A tyrosine is the only aromatic residue in this site on a phage tail assembly protein from Falsiroseomonas. It lies among the aliphatic side chains of a small strand patch, beside a long helical surface rich in alanine, valine and leucine.

The target sequence is: MTITTLKLSAPITAHGDPMTALNLRHATGRDIRECGLPYRLDSEGGIIIDSRAAHRMIAQLAAVPPSSIDQLSGPDWNNAAQAVLTMVAGQQVAAVEAALAEALGSAAGD

The starting design, an 88-residue minibinder with three helices, is: DDDDDFLDAFASKKDLLQILFILIQQAAFVIQELKDNGDIKWVIRNFRDILKVLKKLAKHTNDSSLKFDIEYLMKILEKAIKKLEKRQ

This is the structural model for those sequences.
Amino acid sequence: MTITTLKLSAPITAHGDPMTALNLRHATGRDIRECGLPYRLDSEGGIIIDSRAAHRMIAQLAAVPPSSIDQLSGPDWNNAAQAVLTMVAGQQVAAVEAALAEALGSAAGD
Amino acid sequence: DDDDDFLDAFASKKDLLQILFILIQQAAFVIQELKDNGDIKWVIRNFRDILKVLKKLAKHTNDSSLKFDIEYLMKILEKAIKKLEKRQ
Repeated sequence: MTITTLKLSAPITAHGDPMTALNLRHATGRDIRECGLPYRLDSEGGIIIDSRAAHRMIAQLAAVPPSSIDQLSGPDWNNAAQAVLTMVAGQQVAAVEAALAEALGSAAGD
Repeated sequence: DDDDDFLDAFASKKDLLQILFILIQQAAFVIQELKDNGDIKWVIRNFRDILKVLKKLAKHTNDSSLKFDIEYLMKILEKAIKKLEKRQ
């Protein structure tokens, strides 16, 4: 249900079988803790992908070894990394919601 | 030149993600100011400004997951504004 499917431009091998798509489950805070934050801010406030953390997170969410993610084409890797960043953005939006609830007083809502 | 056709240049998902992350950080800053100072009018104004940018982003993204994140933040801020207006 909460799976992002990314069609690959070239197949990869995972668990001894060819794959033509990555199925990324929804990321959790635990995934971020285990893999690391998949982005950094540059000195101008722009977002730089942390490629090591993103790589680990792609592998973990797709349930494949990191060596399988090594096989992705550049564009496929970039698309997967952007999907991971989109999931992290969703988690940060949820954190904003929680902070708002706290700031407005928990008596008003969830 | 072509990368700076800004109003038409929300072409790359990376650019839209960058803007979304900045807006999330701005929202978090405004929430911290609400906690620290309680200036409800300032908070509402800044949430409205963030909403204007989010609305533009939502219209210009083709990625359903990114659009969902954008609209989720919009709903959160809209709800917060309504609650804050009742407290004025």

All structures and effects on binding described here are computed predictions, and none was measured.

The binder's first helix runs along the site, placing L17 against the target's Q82, L85 and T86, and F21 where the strands, including the tyrosine Y39, meet the helical surface. Farther along, binder I24 and I31 cover nonpolar patches, and K35 forms a salt bridge with target E102. The second helix contributes F47, while the third follows the target from V93 to L104. Each variant is made from the best design so far, called the baseline, and every substitution is in the binder.

The first variant, F21L, replaces the ring that rests on target Y39, I47, V88 and A89. Predicted binding is reduced. Leucine keeps the other contacts but misses V88, and the binder's K13 and L17 no longer pack against target Q82. The smaller side chain probably fills this junction less well, and F21 stays.

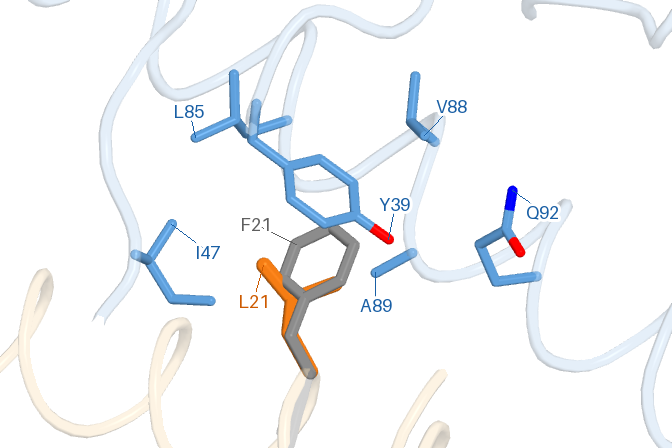
F21L is shown with the old side chain in gray, the new one in orange and target residues, including Y39, I47, V88 and A89, in blue. In every panel, a dashed line is a polar contact in that particular model; the text follows the consensus of the predictions, so the two can differ.

Q18I and D69V come together. Q18, in the first helix, lies against target I47, while D69, in the third, only brushes target T86, A89, G90 and V93. The pair is predicted to boost binding greatly, and both enter the baseline. V69 settles onto A89 and G90, I18 merely grazes I47, and binder F21 gains contact with target L85. Alanine and glycine offer a carboxylate little in exchange for its water, so valine plausibly suits this flat patch better, although neither substitution is tested alone.

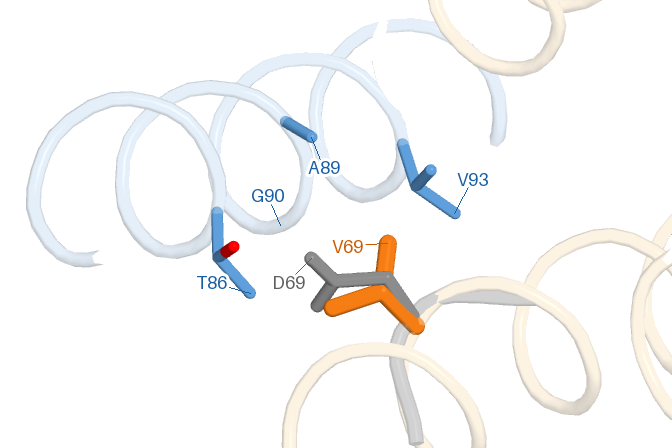
D69V is shown beside target T86, A89, G90 and V93.

L17E and F21W change the leucine on target Q82, L85 and T86 and the phenylalanine between the target's strands and helix. Predicted binding is sharply reduced, and the complex cannot be modelled reliably. A charge beside L85 or an oversized ring at the junction could each be responsible.

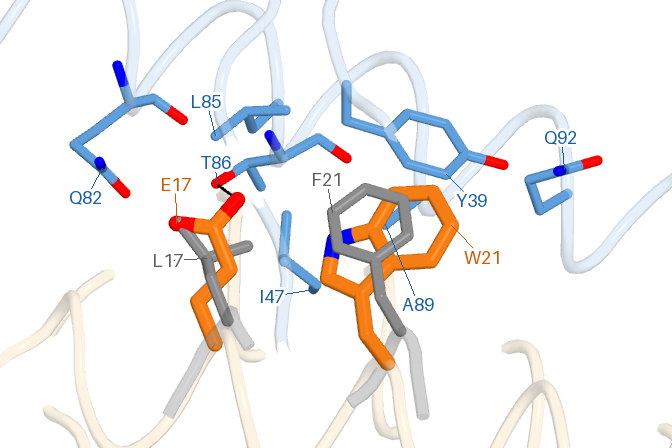
F21W and L17E appear with target Y39, I47, Q82, L85 and T86.

In the third helix, I76A shortens a side chain lying against target E97, and L77P replaces one that just reaches target L100. This variant is expected to hurt binding severely and has no dependable placement on the target. Proline is the likelier cause, since it lacks the amide hydrogen that a helix uses for its backbone hydrogen bonds.

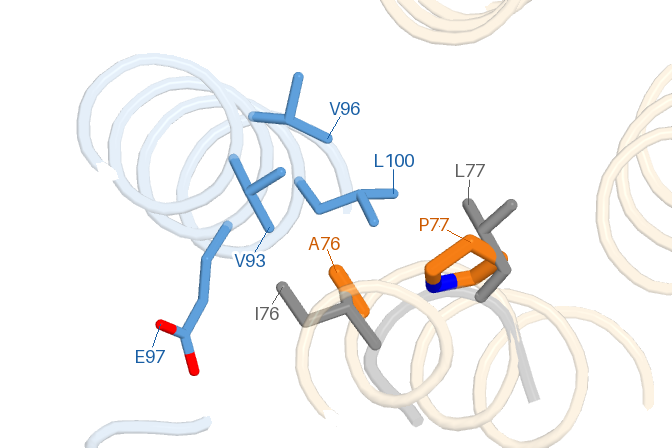
I76A and L77P are overlaid on the earlier design's pose, near target V93, V96, E97 and L100.

L73I exchanges the third-helix leucine that contacts target V93 for its isomer. The substitution is predicted to diminish binding greatly. No trustworthy structure emerges to explain why, but isoleucine branches closer to the backbone and may fit poorly against V93 or within the binder's own bundle. Equal size and similar hydrophobicity do not make side chains interchangeable.

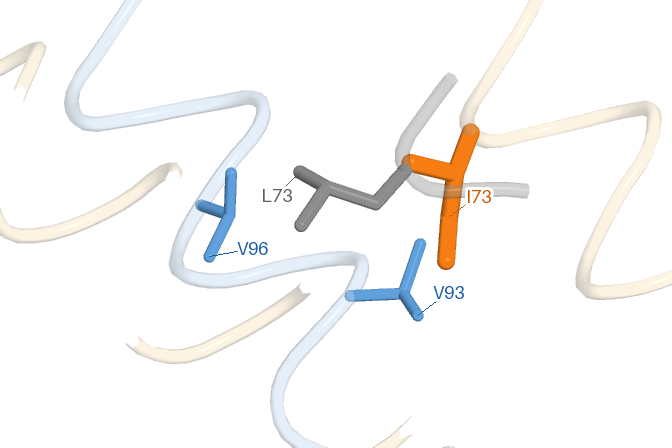
L73I is drawn with target V93 and V96.

F21I removes the ring at the junction, while K83F replaces a third-helix lysine resting on target L104. Predicted binding is essentially unchanged, and the baseline stands. I21 holds only target Y39 and I47, and F83 remains on L104. Elsewhere, binder L34 gains target A103, binder L17 loses target T86, and binder R87 loses its packing and hydrogen bond with L104. Gains near A103 and L104 may offset losses at the junction, so this does not show that isoleucine alone can replace F21.

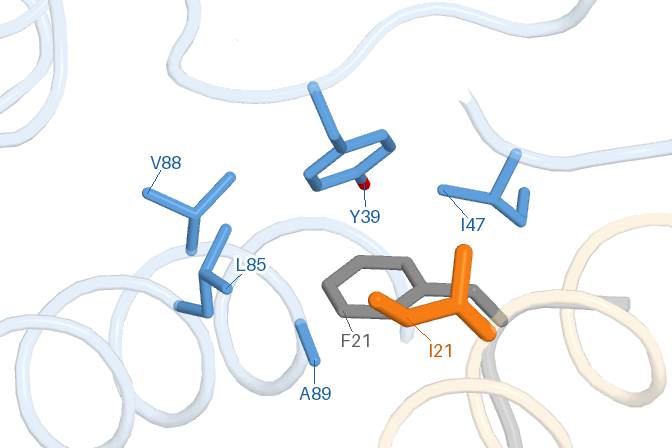
F21I is shown among target Y39, I47, L85, V88 and A89.

F47H alters the second helix's contact with target L100, and R87A removes the arginine that lies against target L104 and hydrogen-bonds to its backbone. Predicted binding is much reduced, with no reliable bound arrangement. Because the preceding variant loses the R87 contacts at no net cost, suspicion falls more on the polar histidine, though the two effects are not separated.

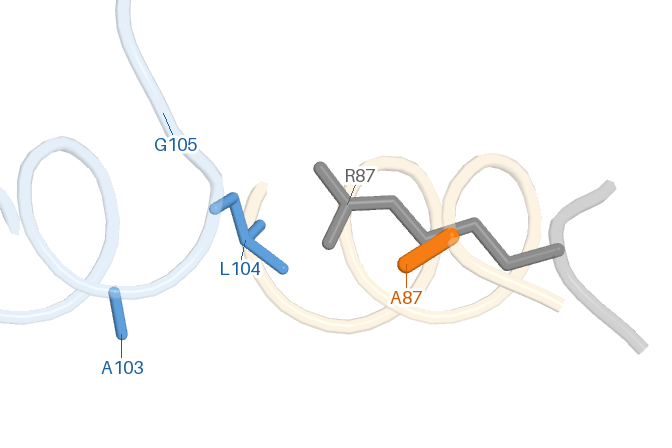
R87A is overlaid on the earlier design's pose, beside target A103, L104 and G105.

K14I replaces a first-helix lysine in glancing contact with target I49 and Q82. It is expected to help binding and is carried forward. The isoleucine packs against I49, probably extending the nonpolar cover over the strand patch.

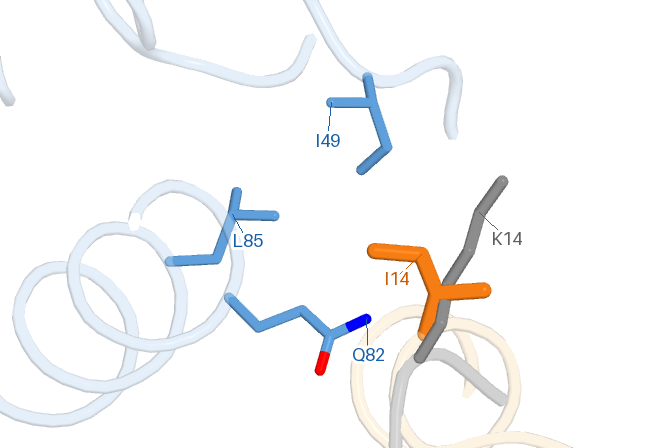
K14I appears with target I49, Q82 and L85.

L34F enlarges a first-helix residue that skims target A103 and L104, and L73H changes the leucine on target V93. Together they are predicted to diminish binding severely, leaving the binder's position uncertain. Either could be at fault, but the result agrees with L73I in suggesting that position 73 is particular about its side chain.

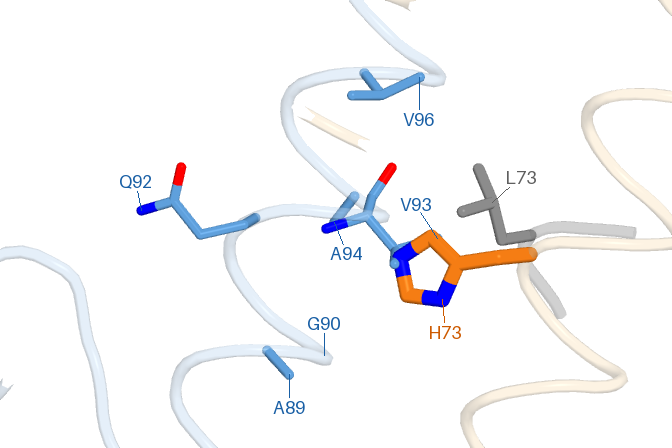
L73H is overlaid on the earlier design's pose, with target residues including Q92, V93 and V96.

F21N puts a small amide in place of the junction ring, while I24F introduces a ring where isoleucine meets target A89, Q92 and V93. Predicted binding is greatly reduced, and the new contacts cannot be assigned with confidence. Asparagine probably leaves the nonpolar junction poorly filled, and phenylalanine a turn away may crowd the target helix.

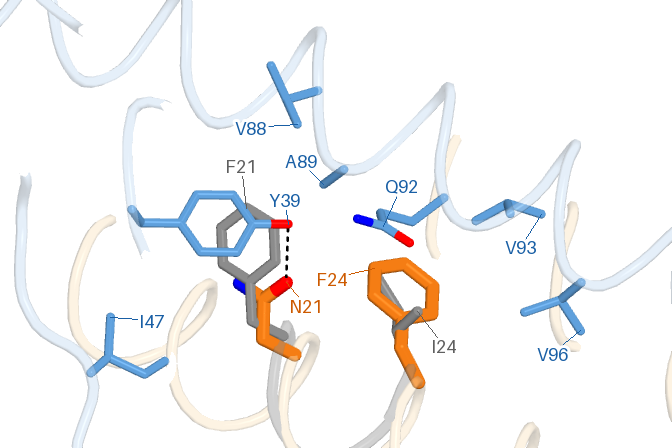
F21N and I24F are drawn with target Y39, I47, A89, Q92 and V93.

A27V enlarges a first-helix alanine that just reaches target V96. Its partner, Y72N, replaces a third-helix tyrosine that covers target V93, A94 and E97 and hydrogen-bonds to E97. Predicted binding is about the same, and neither is kept. V27 now sits against V96, whereas N72 retains only a light touch on V93. Either a gain balances a loss, or the tyrosine matters less than its contacts suggest.

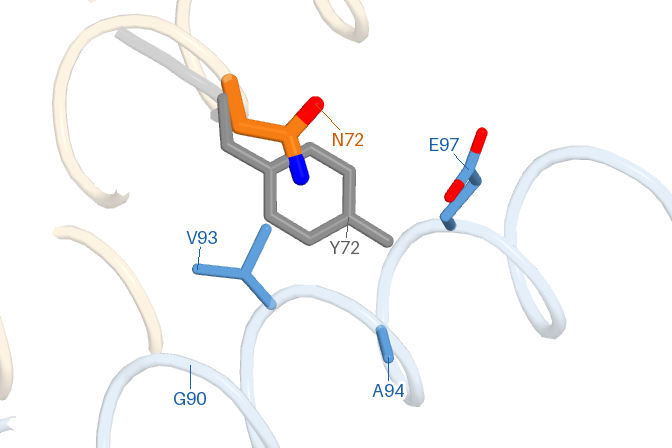
Y72N is shown beside target G90, V93, A94 and E97.

K13N and I22K both fall in the first helix, where K13 leans on target Q82 and I22 on target I47. Predicted binding is improved, and both join the baseline. N13 adds a hydrogen bond to its contact with Q82, K22 lies along target G46 and I47, and binder F21 picks up target Q92. The pairing of amides may contribute, while lysine's methylene chain appears to preserve the packing at position 22, but the credit cannot be divided.

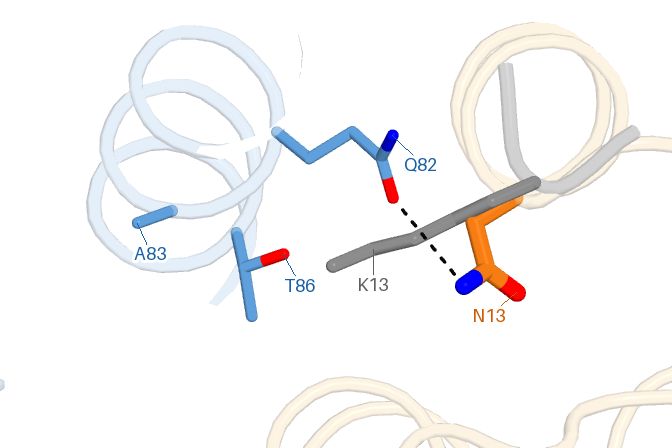
K13N appears with target Q82, A83 and T86.

Q25H changes a first-helix glutamine that, in this baseline, only grazes target L41 and I47. It is predicted to boost binding and is retained. Histidine packs against target Y39 and L41 and hydrogen-bonds to Y39, although binder F21 gives up its contact with target Q92. A polar ring likely suits this spot because it offers both a flat face for packing and a nitrogen for hydrogen bonding.

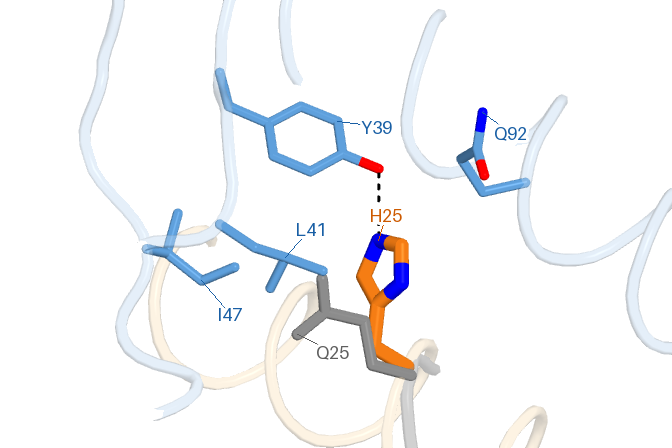
Q25H is drawn with target Y39, L41, I47 and Q92.

I76T puts a smaller, more polar residue where isoleucine meets target E97. Predicted binding is effectively unchanged, so I76 remains. Threonine keeps the contact, suggesting a tolerant position and supporting the idea that proline caused the earlier loss with I76A and L77P.

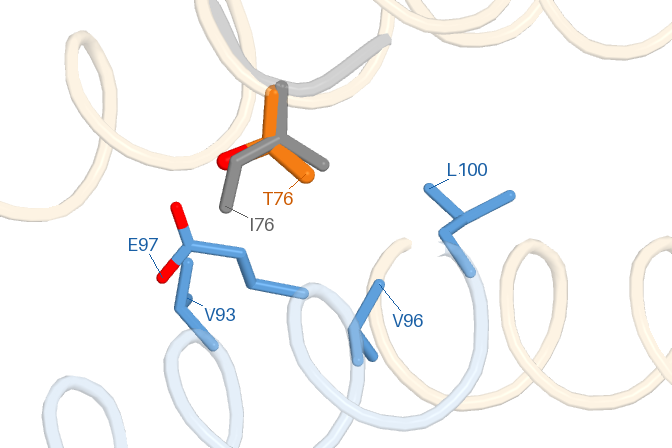
I76T is shown near target V93, V96, E97 and L100.

L66F and K83G lie toward opposite ends of the third helix, where L66 brushes target T86 and K83 rests on target L104. The pair is expected neither to help nor to hurt appreciably and is set aside. F66 still only brushes T86, and G83 makes no lasting contact with the target. The lysine seems dispensable, perhaps because binder L84 and R87 also cover L104.

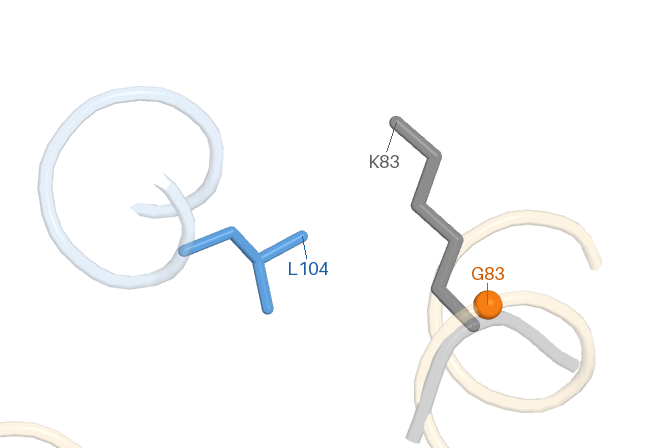
K83G appears beside target L104.

D63E lengthens an acidic loop residue on the fringe of target Q82. Predicted binding is about the same, and the baseline keeps D63. Glutamate makes the same faint contact, so the extra methylene apparently reaches nothing useful.

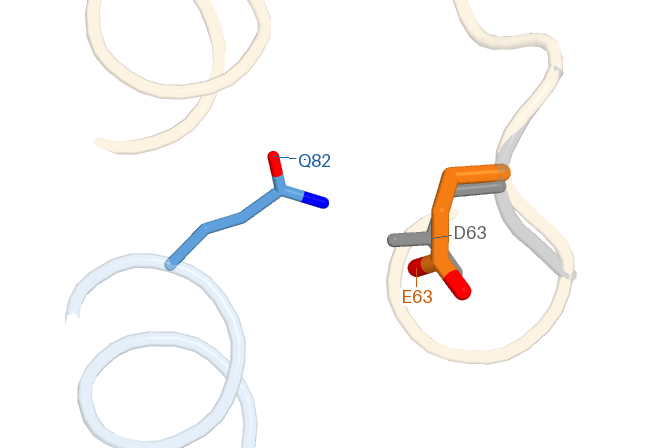
D63E is drawn with target Q82.

L34T and F47N introduce polar side chains where leucine skims target A103 and L104 and phenylalanine presses on target L100. The variant is expected to hurt binding greatly and yields no credible model of the complex. Both variants that make position 47 more polar fare poorly, suggesting that its ring supports the L100 contact or the binder's fold, though each carries a second substitution.

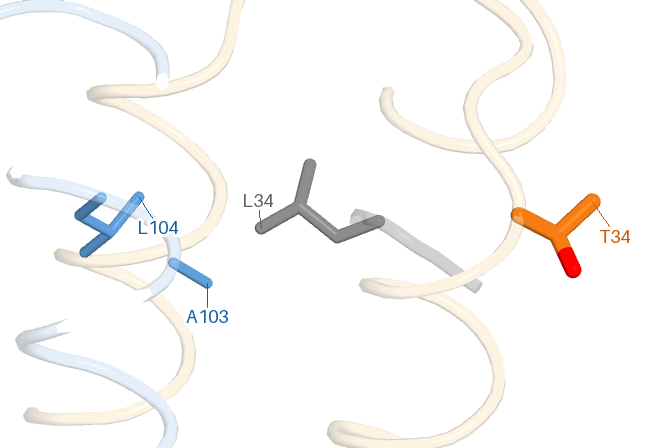
L34T is overlaid on the earlier design's pose, next to target A103 and L104.

The best design overall carries K13N, K14I, Q18I, I22K, Q25H and D69V. Its predicted binding is greatly improved over the start, and its interface is modelled with confidence.

Its sequence is: DDDDDFLDAFASNIDLLIILFKLIHQAAFVIQELKDNGDIKWVIRNFRDILKVLKKLAKHTNDSSLKFVIEYLMKILEKAIKKLEKRQ

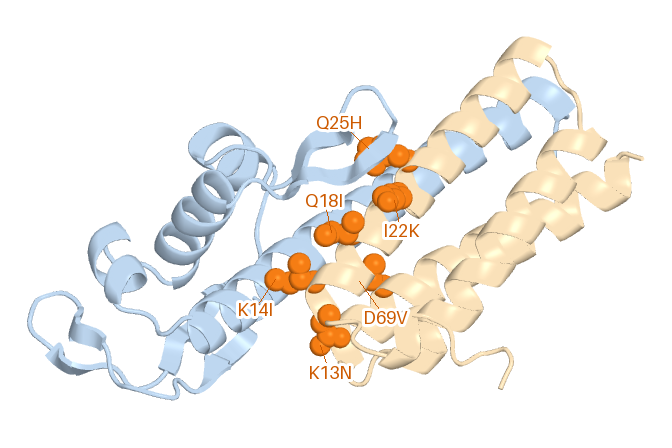
The whole final complex shows the target in pale blue and the binder in pale orange, with side chains that differ from the start as orange spheres.

Against this target, the predictions favor a closely fitted nonpolar face with polar partners at its margins. At the strand patch, that means binder F21 bridging target Y39 and I47 to the helical surface, I18 on target I47 and I49, and a side chain at position 22 with enough hydrocarbon to rest on I47. Isoleucine is also preferred to lysine at position 14, though its modelled partner shifts from target I49 to Q82 in the final complex. Along the target's helical surface, the favored design uses aliphatic L17, I24, V69 and L73 to cover the stretch from L85 to V93, and I31 and F47 to cover L100. Its polar pairings include binder H25 with target Y39, N13 with target Q82, and the untested salt bridge from K35 to target E102.

Binder positions 63, 66, 76 and 83 appear to allow some latitude. The predictions disfavor leucine at position 21 and even the isomeric change at position 73. With less certainty, because the substitutions come in pairs, they also argue against acidic residues at 17 or 69, polar ones at 21 or 47, larger side chains at 21 or 24, replacing L34, and proline within the third helix.